Biochemist: The target is an AbiV family abortive infection protein from Gammaproteobacteria.

Target sequence: MNKLEIAPNMLYRAAKSYIEAQDDFDYIQAILLAGSAMYICEPLLEEQGLPTQARERADRIIKLREACVKMDNNKLKITWDAKLFTERNKEHIRCVSRVEDRKVYNALKHSGIFGFDKKTRTRYTKKKASDDLEMIDILGENLDFRTAAEDIIIDAIQDYKNLDFNGKFKPYNLGIEIRRVLDCIYLEDAF

Starting minibinder: SLKEEIRKVLKSKDKELKEQFFEAIFEVLKPYFPSYLKSGDSKEAKKYIRYQIRQDLRYYLRID

All structures and binding outcomes here are computed predictions, not laboratory measurements.

How does the binder fare with p.Leu2Asp, p.Tyr32Asp and p.Ile63Ser?

Structural biologist: Binder Leu2 grazes target Arg65, Tyr32 rests on target Lys63, and Ile63 on target Val96 and Glu100. The mutant scores below its parent, the starting design. Asp32 gains a salt bridge to Lys63, but Ser63 gives up the isoleucine's packing and the binder shifts. The lost packing may outweigh the charge pair.

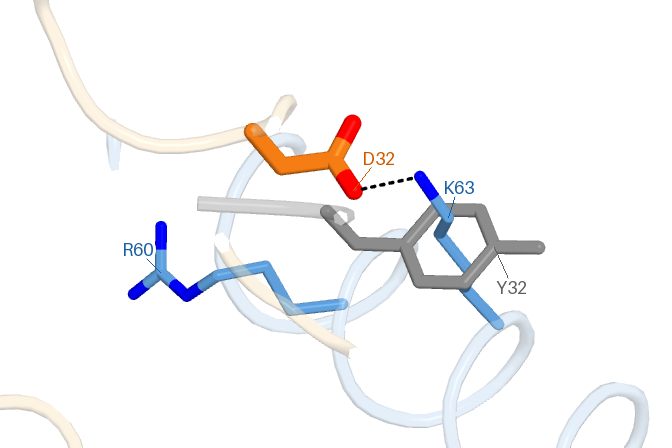
Binder p.Tyr32Asp beside target Arg60 and Lys63, with the old side chain gray, the new orange and target residues blue. Here and below, any dashes link polar atoms that lie close in one sampled model; the text follows the consensus of the predictions, so the two can differ.

Biochemist: What about p.Ala24Glu with p.Tyr60Gly?

Structural biologist: Ala24, in helix 2, touches target Leu76. Tyr60, in helix 4, lies against target Ile61 and Arg65, hydrogen-bonding to the latter. Predicted affinity falls. In a shifted pose, Glu24 meets target Ile78, while Gly60 hardly reaches Ile61. Glycine removes the ring and probably loosens the helix.

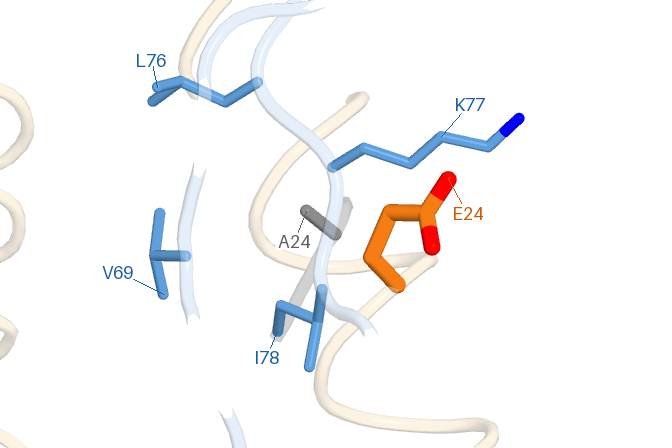
Binder p.Ala24Glu near target Leu76 and Ile78.

Biochemist: And p.Ala24Glu paired with p.Asp64Thr?

Structural biologist: Ala24 again starts on target Leu76, and terminal Asp64 skims target His92. This pair is predicted to be neutral, so the parent stays. Glu24 contacts target Leu76 and Ile78; Thr64 only brushes target Arg65. Glutamate seems tolerated, which points to Gly60 in the previous loss.

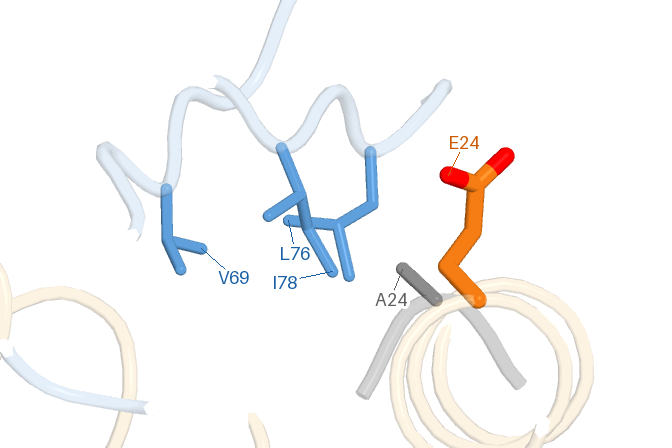
Binder p.Ala24Glu with target Val69, Leu76 and Ile78.

Biochemist: What do p.Lys47Ser and p.Tyr60Phe do?

Structural biologist: Lys47, in helix 4, leans on target Ile185 and Tyr186, and Tyr60 hydrogen-bonds to target Arg65. The combination is predicted to be deleterious. Phe60 keeps the ring packing without that bond, and Ser47 scarcely reaches Ile185. Either loss could contribute.

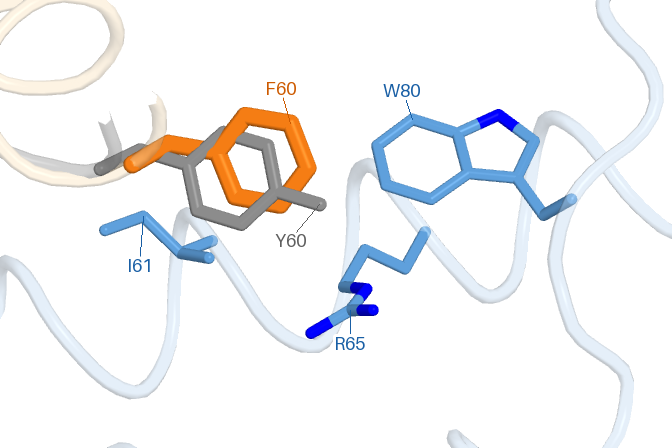
Binder p.Tyr60Phe among target Ile61, Arg65 and Trp80.

Biochemist: How about p.Phe33Tyr and p.Lys47Leu?

Structural biologist: Loop residue Phe33 sits against target Arg60, and Lys47 against target Ile185 and Tyr186. The mutant scores about level with the parent and isn't kept. Tyr33 adds a hydrogen bond to Arg60, while Leu47 has no lasting contact. Perhaps the lysine's packing is dispensable, or the changes offset each other.

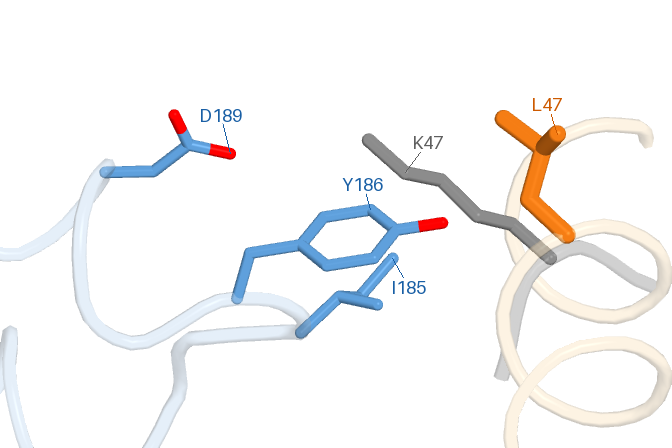
Binder p.Lys47Leu near target Ile185, Tyr186 and Asp189.

Biochemist: What happens with p.Arg58His, p.Tyr59Glu and p.Arg62Glu?

Structural biologist: Binder Arg58 and Arg62 form salt bridges with target Asp151 and Glu100, respectively. Tyr59 nestles against target Arg57 and Glu100 and hydrogen-bonds to target Asp101 and Asp155. Predicted affinity falls steeply. No reliable bound arrangement emerges, so the new contacts are unknown. Placing carboxylates against this acidic patch probably causes repulsion.

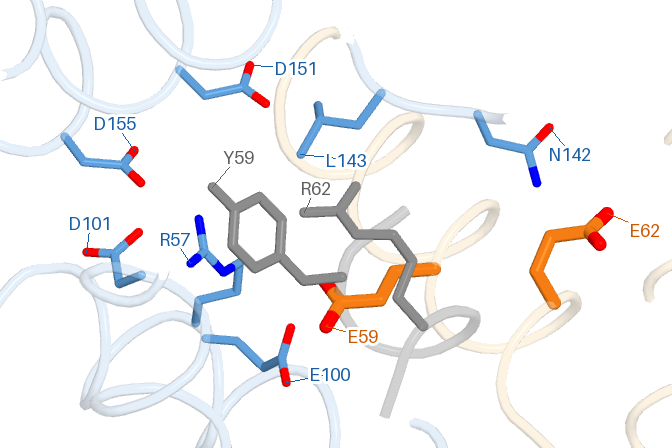
Binder p.Tyr59Glu and p.Arg62Glu with target Arg57, Glu100, Asp101, Asp151 and Asp155.

Biochemist: And p.Leu2Ile with p.Gln55Tyr?

Structural biologist: Leu2 lightly touches target Arg65, and Gln55, in helix 4, hydrogen-bonds to target Asp151. This scores far below the parent. The binder moves, with Ile2 reaching target Cys68 and Val69, but Tyr55 loses the bond. A bulky ring may fit this polar spot poorly.

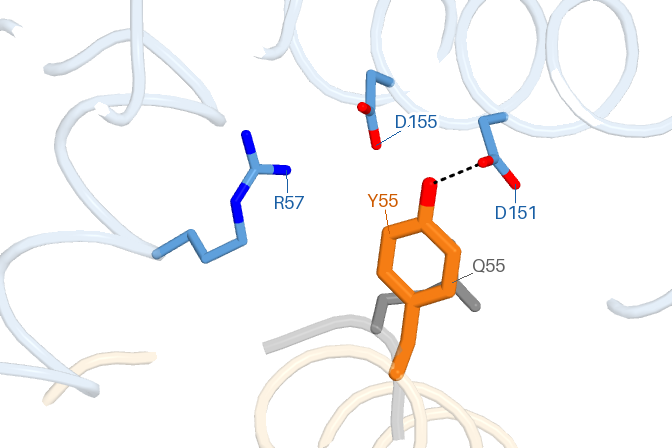
Binder p.Gln55Tyr near target Arg57, Asp151 and Asp155.

Biochemist: What of p.Arg58Met and p.Ile63Lys?

Structural biologist: Arg58 pairs with target Asp151, and Ile63 covers target Val96 and Glu100. Together the mutations are predicted to be strongly deleterious. The pose changes, Met58 finds no stable partner, and Lys63 merely grazes target Arg65 and Val96. Losing both a salt bridge and nonpolar packing is the likely cost.

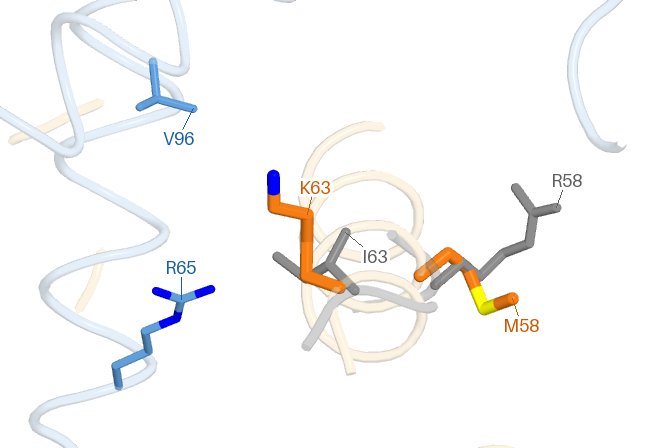
Binder p.Ile63Lys and p.Arg58Met with target Arg65 and Val96, the old binder overlaid on the new pose.

Biochemist: How do p.Leu29Met, p.Leu57Lys and p.Ile63Phe fare?

Structural biologist: Leu29 lies on target Arg60 and Leu64, Leu57 skims that same leucine, and Ile63 meets target Val96 and Glu100. There is a large fall in predicted affinity. Met29 keeps its partners, Lys57 bonds to the backbone of target Ala190, and Phe63 contacts target Ile61, Arg65, Ile93 and Val96. Those contacts don't explain the fall, though the accompanying shift pulls binder Lys47 and Tyr51 off target Tyr186.

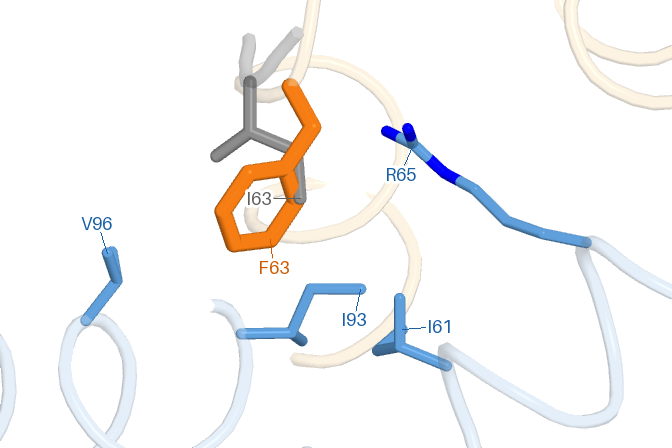
Binder p.Ile63Phe with target Ile61, Arg65, Ile93 and Val96, the old binder overlaid on the new pose.

Biochemist: What about p.Phe33Tyr alongside p.Arg62Thr?

Structural biologist: Phe33 touches target Arg60, and Arg62 pairs with target Glu100. The mutant scores below the parent. Tyr33 stays on Arg60, but short, uncharged Thr62 hardly reaches Glu100. Since Tyr33 also appears in a neutral mutant, the missing salt bridge is the likelier cause.

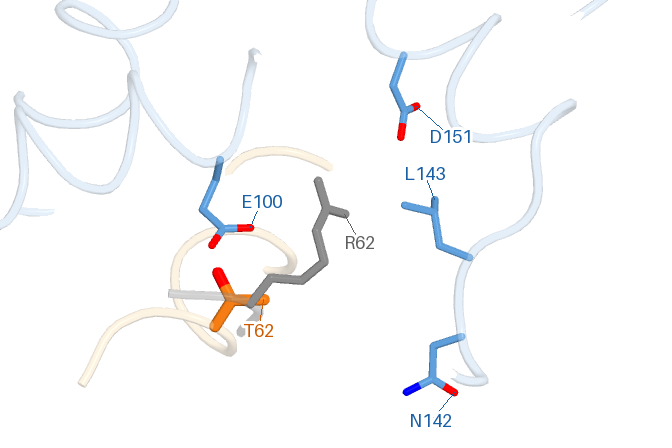
Binder p.Arg62Thr near target Glu100, Leu143 and Asp151.

Biochemist: And p.Tyr32Asp, p.Gln52Ile and p.Asp56Tyr?

Structural biologist: Tyr32 rests on target Lys63. In helix 4, Gln52 brushes target Arg57, Arg60 and Ile154, while Asp56 forms salt bridges with both arginines. Predicted affinity falls sharply, and the binder cannot be placed with confidence. Removing the arginines' acidic partner is a plausible cause, though not an isolated one.

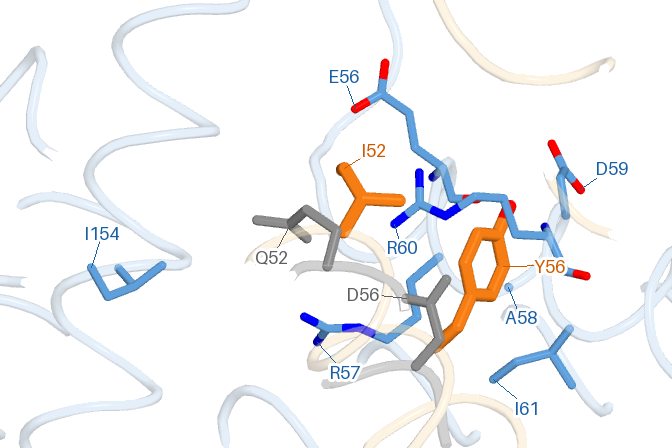
Binder p.Asp56Tyr and p.Gln52Ile, overlaid on the parent's pose, near target Arg57, Arg60 and Ile154.

Biochemist: What if p.Tyr32Asp comes with p.Tyr48Val and p.Tyr51Ile?

Structural biologist: Besides Tyr32 on target Lys63, Tyr48 hydrogen-bonds to target Gln158, and Tyr51 lies across target Ile154, Ile185 and Tyr186. The set is predicted to be deleterious. In a shifted pose, Asp32 pairs with Lys63, Val48 loses the bond, and Ile51 trades Ile154 for target Leu182. The smaller side chains probably lack the tyrosines' reach.

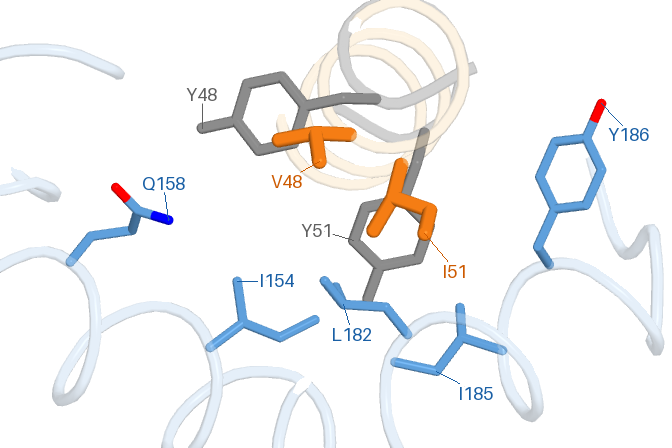
Binder p.Tyr51Ile and p.Tyr48Val with target Ile154, Gln158, Leu182, Ile185 and Tyr186.

Biochemist: What do p.Leu2Phe and p.Tyr32Leu do?

Structural biologist: Leu2, in helix 1, only skims target Arg65, and Tyr32 contacts target Lys63. Predicted affinity rises, and this mutant becomes the parent. Phe2 settles on target Leu64 and Val69, and Leu32 on target Arg60 and Lys63. The binder shifts, pairing its Lys47 with target Asp183. Better nonpolar packing may be responsible, but neither mutation can be credited alone.

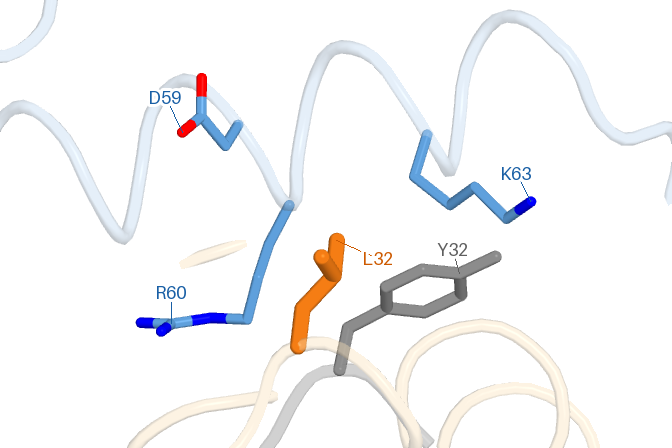
Binder p.Tyr32Leu beside target Asp59, Arg60 and Lys63.

Biochemist: How does that parent take p.Leu32Glu and p.Ile53Tyr?

Structural biologist: Leu32 lies along target Arg60 and Lys63, and Ile53 against target Phe191. The mutant scores far below it. The pose moves, Glu32 holds no steady contact, and Tyr53 just grazes Arg60. Both sites may favor aliphatic packing; even arginine and lysine offer hydrocarbon stems to pack against.

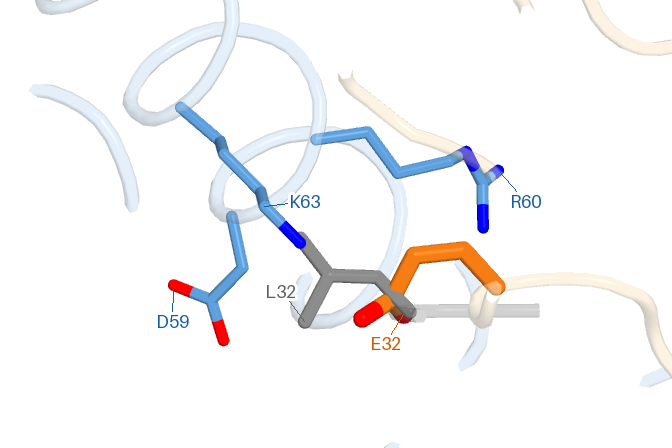
Binder p.Leu32Glu beside target Asp59, Arg60 and Lys63.

Biochemist: And p.Glu23Asn, p.Lys47Arg and p.Asp64Ser?

Structural biologist: Glu23 has no lasting target contact. Lys47 touches target Leu182 and Leu187 and pairs with Asp183, while the backbone of binder Asp64 bonds to target Arg65. These mutations are predicted to be beneficial and are carried forward. Asn23 remains unengaged, Ser64 hydrogen-bonds to Arg65, and Arg47 keeps the salt bridge while bonding to Leu182's backbone. Arginine's extra hydrogen-bond donors may help, as may shedding negative charge.

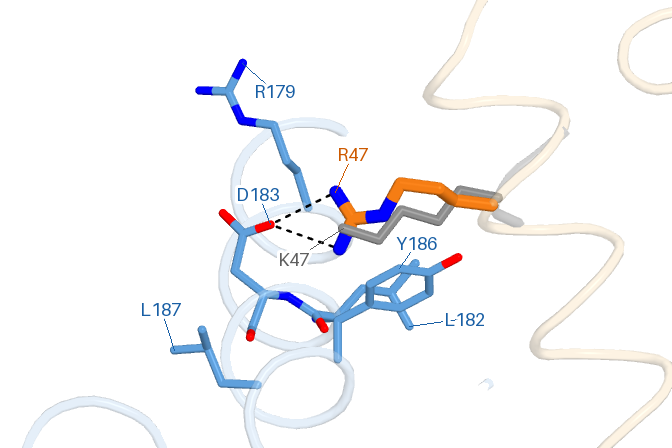
Binder p.Lys47Arg with target Leu182, Asp183 and Leu187.

Biochemist: Which design is best overall?

Structural biologist: The one carrying p.Leu2Phe, p.Glu23Asn, p.Tyr32Leu, p.Lys47Arg and p.Asp64Ser. It scores far above the start, with a confidently predicted interface.

Its sequence: SFKEEIRKVLKSKDKELKEQFFNAIFEVLKPLFPSYLKSGDSKEAKRYIRYQIRQDLRYYLRIS

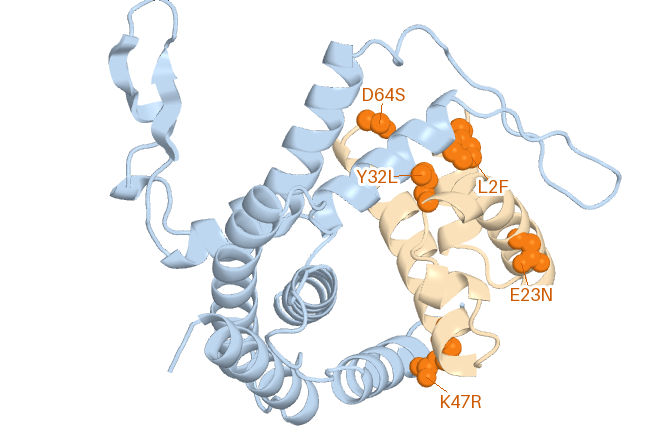
The final complex, with the target pale blue, the binder pale orange and side chains that differ from the start as orange spheres.

Biochemist: So what does this target want from a binder?

Structural biologist: The predictions favor a helix 4 with matched charges: Asp56 for target Arg57 and Arg60, and arginines at 47, 54, 58 and 62 for target Asp183, Asp189, Asp151 and Glu100, respectively. Binder Gln55, Tyr48 and Tyr59 supply hydrogen bonds, while Tyr51, Tyr60 and Ile63 provide packing.

Elsewhere they favor nonpolar side chains: Ile25, Leu29, Leu32 and Phe33 along target Arg60, Lys63 and Leu64, and Phe2, which ends up on target Trp80.

They disfavor acids at binder positions 32, 59 and 62, tyrosine at 53, 55 or 56, shrinking the helix 4 tyrosines, and replacing Ile63 with serine, lysine or phenylalanine. Those mutations all come in combinations, so each warning is an inference.